# Designing a minibinder for a DUF2294 domain

The binder covers a patch of neighbouring strands, their loops and part of a helix on a DUF2294 domain-containing protein from Bacillota. This surface mixes aromatic and aliphatic side chains with charged ones.

Target sequence: MKIDVKTLEKLVWIIYKRFFIEKGKLKDIQIKIDQYIQIRMVLVYKGIETKIHIDARPYVNEDIIIDSQGSIRYGFLKLNYAKMLQEWVKDIPQVSVNNTQIRVKNEYLQDIRLNSQEIELELY

Starting binder, 88 residues: GKKAAKKFEKSFKKKLKKLKKKVKSSDKEIEKFAEDLLNEMDDEFKDYLNNNKDYLVKNGYIKKSMSKKEIRKAFKDAFEEYLKYGEN

The two are predicted to dock like this:
Amino acid sequence: MKIDVKTLEKLVWIIYKRFFIEKGKLKDIQIKIDQYIQIRMVLVYKGIETKIHIDARPYVNEDIIIDSQGSIRYGFLKLNYAKMLQEWVKDIPQVSVNNTQIRVKNEYLQDIRLNSQEIELELY
Amino acid sequence: GKKAAKKFEKSFKKKLKKLKKKVKSSDKEIEKFAEDLLNEMDDEFKDYLNNNKDYLVKNGYIKKSMSKKEIRKAFKDAFEEYLKYGEN
């Protein structure tokens, strides 16, 4: 199954609304995919326009593993990406974080591959 | 202008970084440090807000509809967030 960048942006909006709507209003998202998934988000977090840049590399190793790094510009201040990531996902039972590595419980995926401007998912 | 706004932001950020090194993660200490810093720099903060409104709105730091009280609370809350989760 192949998911292009446009569809992935819609999925991120849905995920945000389901899990993060109480954190603040998501204003914009832009995704590019090559060797990494590059996510640029603009949102209002606790009253302040916040710019988030994430580089992510997902793969399957029993669970879905996402190696990530990012930056968070919070007004004229910078927030620690690892600390904010851990705080934002702490109440999502299928997700755990070790520093900046995200682990998502996996029942359906055999593989994830990144192609130019799309993600290829292989199901069982 | 923008140059004066950046000077305040740099000075305030420097003081916030120093406070962050002292914080033990108690919510009461974090709130007190943020309030104390805003009080210490009250005149500079008021000048920053009064003289740079278009810059602040353009960069999403404030909204045009916010009262002065709402703006001060928003910045206090942001500084508390930085004391908790800020980069050093």
């Amino acid at each position: 199954m192949k998911i292009d960048v446009k569809t992935l942006e819609k999925l991120v909006w849905i995920i945000y609304k389901r899990f993060f709507i109480e954190k603040g209003k998501l204003k914009d998202i832009q995704i590019k995919i090559d060797q990494y998934i590059q996510i640029r988000m603009v949102l209002v977090y606790k009253g302040i326009e916040t710019k988030i840049h994430i580089d992510a590399r997902p793969y399957v190793n029993e669970d879905i593993i996402i190696d990530s790094q990012g930056s968070i510009r919070y007004g004229f201040l910078k927030l620690n990406y690892a600390k904010m990531l851990q705080e934002w996902v702490k109440d999502i039972p299928q997700v755990s974080v070790n520093n900046t590595q995200i682990r998502v419980k996996n029942e359906y995926l055999q593989d994830i591959r990144l192609n130019s401007q799309e993600i290829e998912l292989e199901l069982y | 202008g923008k140059k004066a706004a950046k000077k305040f932001e740099k000075s305030f950020k420097k003081k916030l970084k120093k406070l962050k090194k002292k914080v033990k993660s108690s919510d009461k200490e974090i709130e007190k440090f943020a309030e104390d810093l805003l009080n210490e720099m009250d005149d500079e903060f008021k000048d920053y807000l009064n003289n740079n409104k278009d810059y602040l709105v353009k960069n999403g730091y404030i909204k045009k509809s916010m009262s002065k009280k709402e703006i001060r609370k928003a910045f206090k809350d942001a500084f508390e967030e930085y004391l908790k989760y800020g980069e050093n």

All structures and outcomes here are computed, and none has been tested in the laboratory. Each round changes the running best, initially the starting binder, and is compared with it.

## Ala78Met

Ala78, in binder helix 3, touches target Tyr74. What does a longer side chain do here?

The change is predicted to boost binding and is kept. Met78 reaches target Ile48, Phe76 and Leu77 as well as Tyr74. Its flexible, nonpolar chain probably fills space that alanine leaves empty.

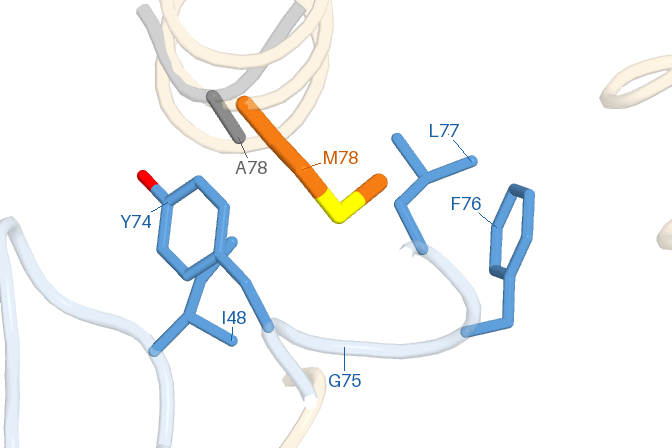
Ala78Met beside target Ile48, Tyr74, Phe76 and Leu77, with the old side chain gray, the new one orange and target residues blue. Only one of the repeated predictions is pictured each time, with dashes for its possible hydrogen bonds; the text follows the consensus of the predictions, so the two can differ.

## Tyr61Trp

Binder loop residue Tyr61 rests against target Gly75 and Phe76. How does a larger ring fare?

Tryptophan is predicted to boost binding and joins the running best. It keeps both contacts and adds target Ile48, so it likely covers more of the hydrophobic patch.

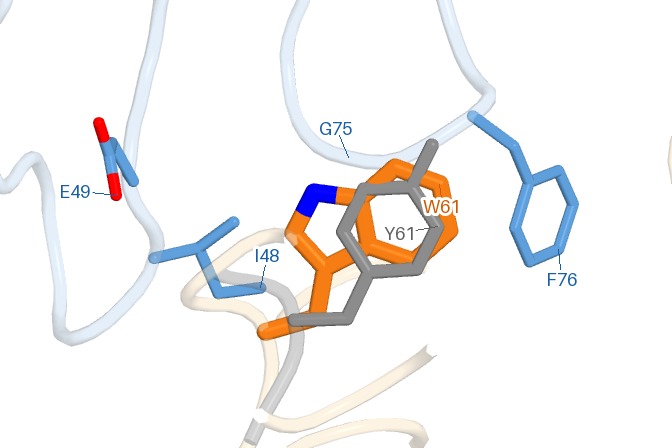
Tyr61Trp near target Ile48, Glu49, Gly75 and Phe76.

## Met78Ala, Glu81Trp and Gly86Gln

Met78 lies against the target's hydrophobic patch, and loop residue Gly86 grazes target residues 78 to 80. Glu81, in helix 3, hydrogen-bonds to target Tyr45, forms a salt bridge with Lys46 and touches Tyr74. What if all three change?

The set is predicted to diminish binding greatly and is dropped. The model cannot place this binder reliably, so its contacts are unknown. Losing methionine plausibly contributes, but no change is isolated.

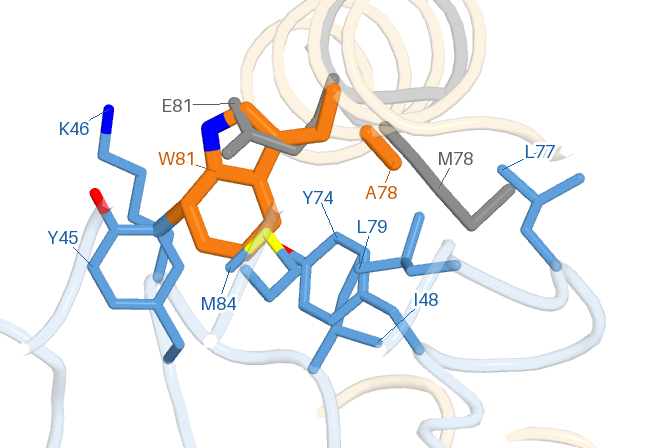
Glu81Trp and Met78Ala near target Tyr45, Lys46, Ile48 and Tyr74.

## Lys53Arg

Lys53, in binder helix 2, has no lasting contact with the target. Does the kind of positive side chain matter?

Predicted binding is about the same, and lysine stays. Arginine preserves the charge and also makes no consistent contact.

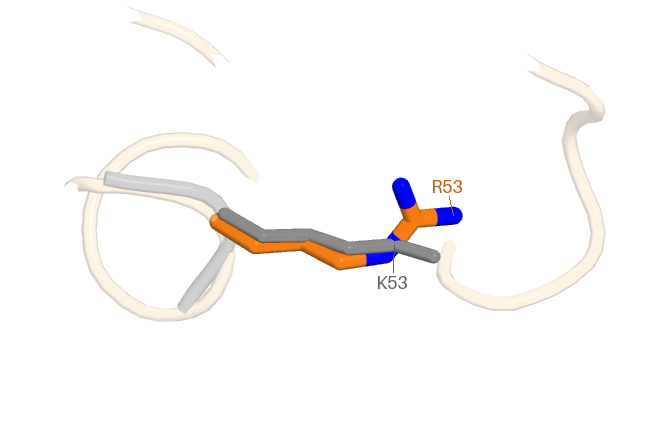
Lys53Arg, with no target residue close enough to draw.

## Glu9Asp

Glu9, in binder helix 1, leans on target Phe76. What follows from shortening it by one carbon?

Aspartate is predicted to diminish binding sharply and is discarded. It still touches Phe76, and binder Lys13 gains contact and a hydrogen bond to that residue's backbone, while binder Phe79 loses target Leu77. These small shifts do not explain so large a drop.

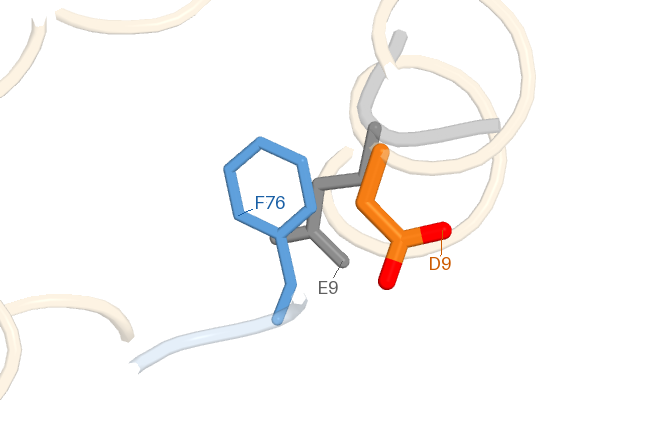
Glu9Asp beside target Phe76.

## Lys13Gln

Lys13, also in helix 1, lies along target Leu77. What happens without its charge?

Binding is predicted to hold steady, so the running best stands. Glutamine touches Leu77 too, suggesting that the carbon chain matters more than the charge.

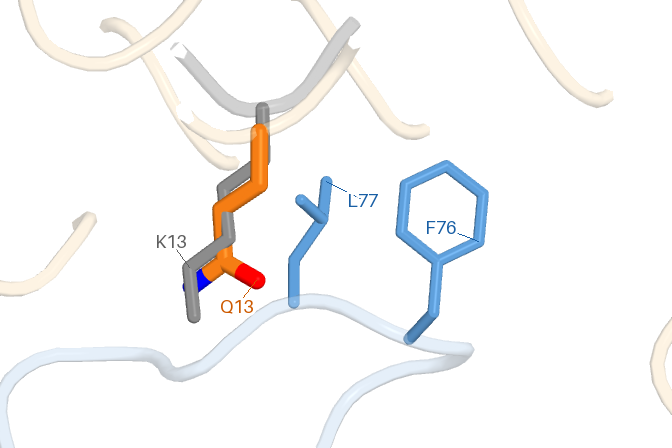
Lys13Gln near target Phe76 and Leu77.

## Asn50Asp

Asn50, in binder helix 2, does not engage the target. What does a negative charge do here?

Predicted binding is essentially unchanged, and the change is not kept. Aspartate also lacks a regular target partner, which probably explains the indifference.

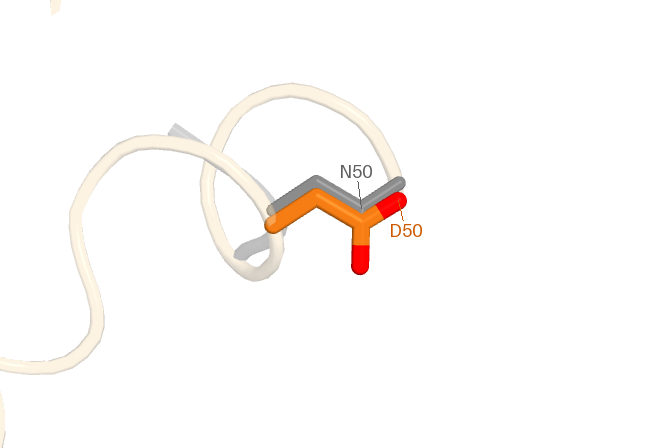
Asn50Asp, with no target residue within drawing range.

## Glu81Met

Binder Glu81 makes polar bonds to target Tyr45 and Lys46 and touches Tyr74. How does a nonpolar replacement compare?

The two are predicted to bind about equally, and glutamate remains. Met81 gives up the hydrogen bond and salt bridge but lies against target Tyr45, Tyr74 and Met84, while several neighbouring contacts rearrange. Nonpolar packing may offset the lost bonds.

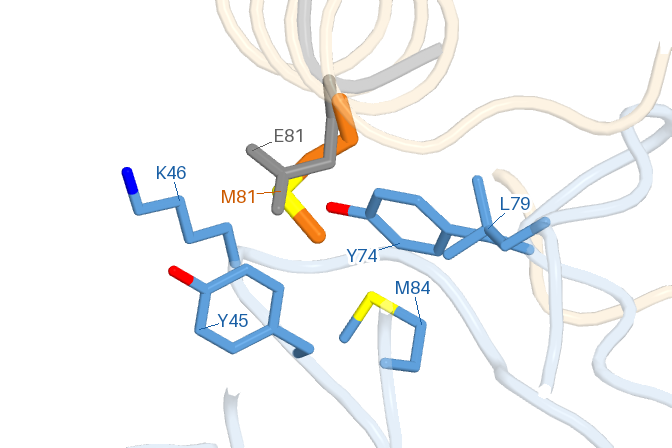
Glu81Met among target Tyr45, Lys46, Tyr74 and Met84.

## Lys84Gln, Tyr85Leu and Gly86Gln

Where helix 3 ends, binder Lys84 brushes target Lys83, and Gly86 skims target residues 78 to 80. Tyr85 shares a backbone hydrogen bond with target Asn80 and touches target Met84 and Glu87. What does rewriting this stretch do?

Together the changes are predicted to diminish binding steeply, and none is retained. Leu85 meets target Leu79, Lys83 and Met84, while the glutamines make little or no contact. The backbone bond to Asn80 disappears, as does one between binder Glu87 and target Lys78. The binder's tail probably loses its alignment, though no single change can be blamed.

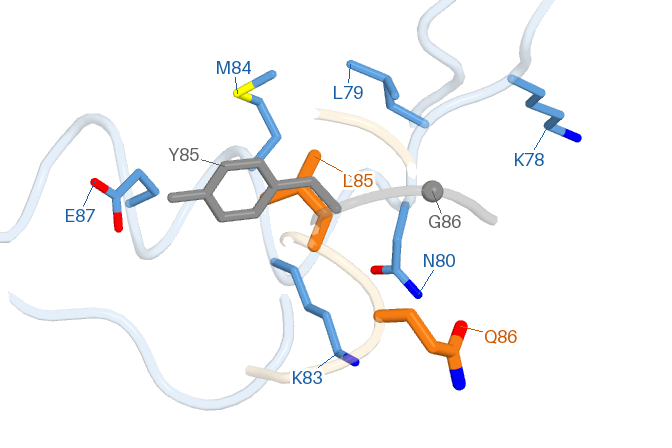
Tyr85Leu and Gly86Gln near target Lys78, Asn80, Lys83 and Met84.

## Phe8Ala, Lys24Gly and Ala74Thr

Binder Phe8, in helix 1, and Lys24, in a loop, have no stable target contacts. Ala74, in helix 3, only just reaches target Ile48. How do these three changes fare together?

The trio is predicted to boost binding and becomes the running best. Thr74 now sits against Ile48, while Ala8 and Gly24 remain out of contact. Binder Phe79 loses target Leu77, and binder Tyr82 loses target Lys78. Threonine's extra bulk may help, but the other two changes could act through the binder's fold.

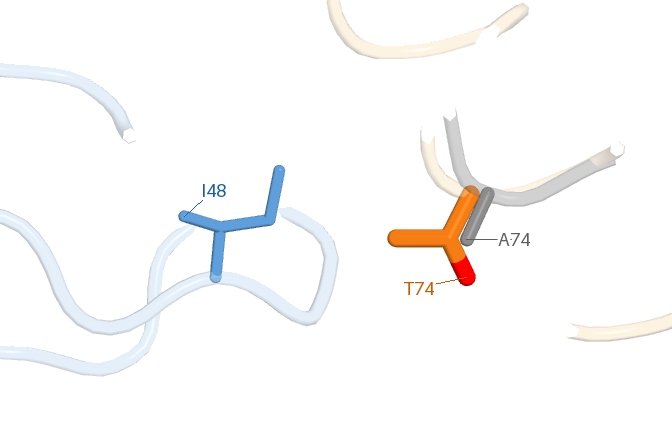
Ala74Thr beside target Ile48.

## Glu9Gly, Asn59Met and Glu81Lys

Binder Glu9 touches target Phe76, Asn59 in helix 2 grazes target Glu49, and Glu81 pairs with target Lys46. What comes of replacing them all?

A large loss is predicted: the set diminishes binding in the model and is rejected. No trustworthy arrangement of the complex emerges. Lys81 might repel Lys46 and glycine might loosen helix 1, but their effects cannot be separated.

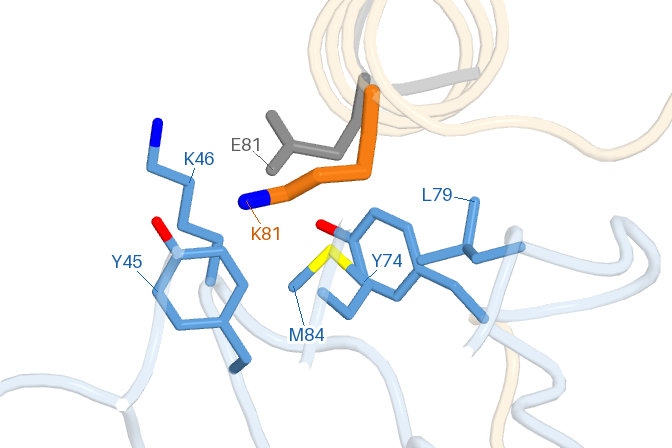
Glu81Lys near target Tyr45, Lys46 and Tyr74.

## Tyr82Leu

Tyr82, in binder helix 3, rests on target Leu77. What does an aliphatic side chain do in its place?

Leucine is predicted to diminish binding severely, so tyrosine stays. Leu82 touches target Tyr74 and Leu77, yet binder Met78 loses Leu77, and binder Phe75 and Phe79 lose target Phe76. The ring may hold helix 3 in a position that suits its neighbours.

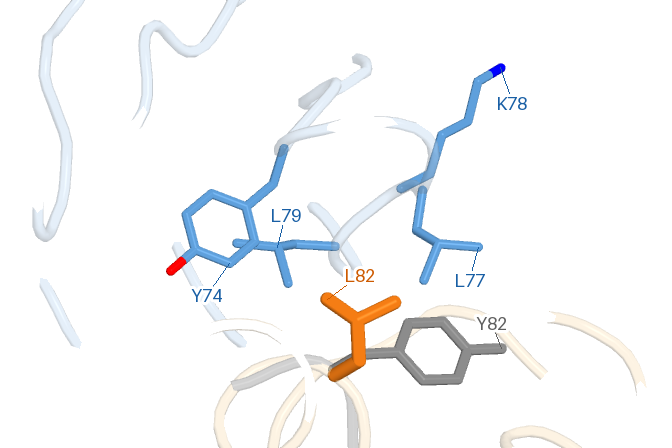
Tyr82Leu near target Tyr74, Leu77, Lys78 and Leu79.

## Glu9Met

Binder Glu9 contacts target Phe76. How does an uncharged chain of similar length perform?

This change is predicted to diminish binding greatly and is set aside. Met9 still touches Phe76, so the contacts offer no explanation. Since aspartate also fares poorly, both glutamate's length and its charge may matter.

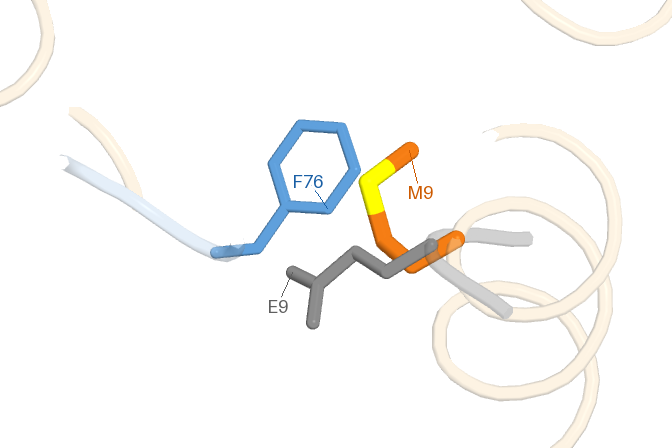
Glu9Met beside target Phe76.

## Leu16Gly, Phe75Val and Glu87Ala

Leu16, in binder helix 1, touches target Leu77, and Phe75, in helix 3, touches target Phe76. Binder Glu87, in the tail, lies against target Lys78, their backbones hydrogen-bonded. What if all three shrink?

Trimming them is predicted to diminish binding heavily, and the running best stands. Ala87 keeps its contacts, but Gly16 and Val75 come away from the target, and binder Trp61, Phe79 and Glu81 each lose a partner. Thinner hydrophobic packing is a likely cause, though no change is tested alone.

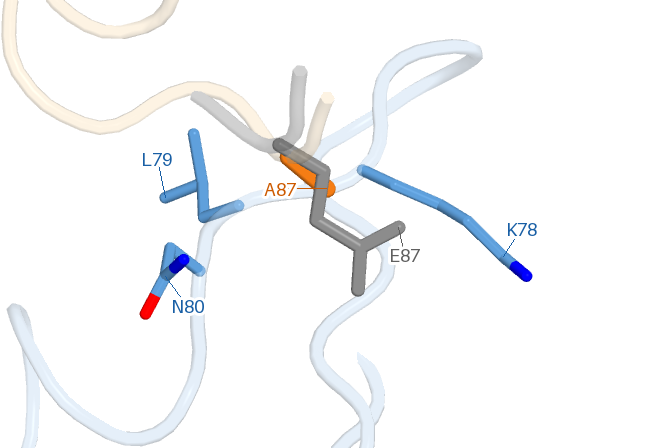
Glu87Ala near target Lys78, Leu79 and Asn80.

## Tyr48Trp, Gly60Arg and Glu87Trp

Tyr48, in binder helix 2, brushes target Phe76. Loop residue Gly60 and binder Glu87 form backbone hydrogen bonds with target Glu49 and Lys78, respectively. What if all three grow?

The bulkier set is predicted to diminish binding sharply and is dropped. Trp48 remains peripheral, while Trp87 adds target Leu79 and Asn80. Arg60 trades the backbone bond for a salt bridge to Glu49 and approaches the like-charged target Lys27. Binder Trp61 loses target Ile48, and Phe79 loses target Phe76. Replacing glycine may distort the loop, but the cause is not isolated.

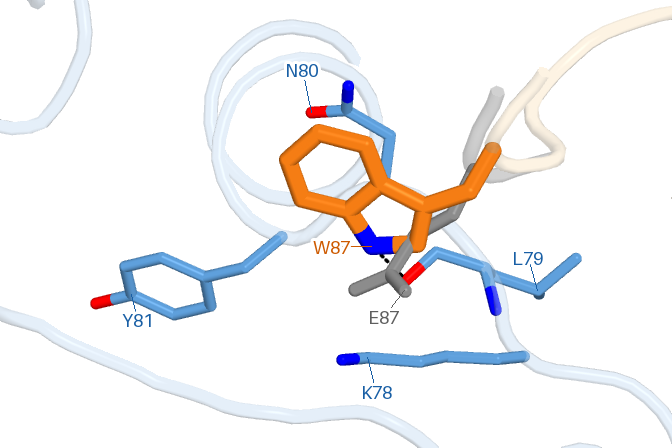
Glu87Trp near target Lys78, Leu79, Asn80 and Tyr81.

## Trp61Ser

Binder Trp61 covers target Ile48, Gly75 and Phe76. How does a small polar residue compare?

Serine is predicted to diminish binding and is not kept. It scarcely reaches Ile48, while binder Phe79 loses target Phe76 and Glu81 loses target Leu79. Tryptophan outperforms both tyrosine and serine, suggesting that a broad ring suits this spot.

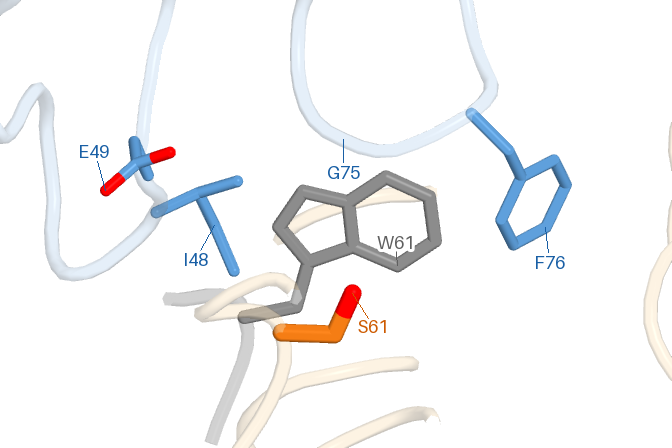
Trp61Ser near target Ile48, Glu49, Gly75 and Phe76.

## What this target wants

The best design carries Phe8Ala, Lys24Gly, Tyr61Trp, Ala74Thr and Ala78Met. It is predicted to bind far better than the start, with a confidently modelled interface.

Final binder: GKKAAKKAEKSFKKKLKKLKKKVGSSDKEIEKFAEDLLNEMDDEFKDYLNNNKDYLVKNGWIKKSMSKKEIRKTFKDMFEEYLKYGEN

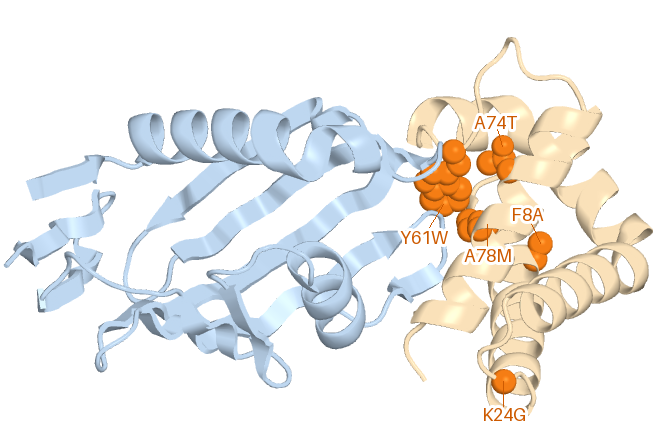
The final complex, with the target pale blue, the binder pale orange and side chains that differ from the start as orange spheres.

The predictions favor generous hydrophobic cover over target Ile48, Tyr74, Phe76 and Leu77. On the binder, that means a long nonpolar chain at 78, a large ring at 61 and tyrosine over leucine at 82. Leu16, Thr74, Phe75 and Phe79 complete the cover, although their individual contributions are untested.

Around this core, the predictions favor glutamate at binder position 9 and designs that retain backbone hydrogen bonds from Gly60, Tyr85 and Glu87 to target Glu49, Asn80 and Lys78. Binder position 81 accepts glutamate or methionine, and positions 13, 50 and 53 tolerate the conservative changes tried. The modelled outcomes argue against shrinking the hydrophobic side chains, rewriting the end of helix 3, or accepting a new contact at the expense of those around target Phe76.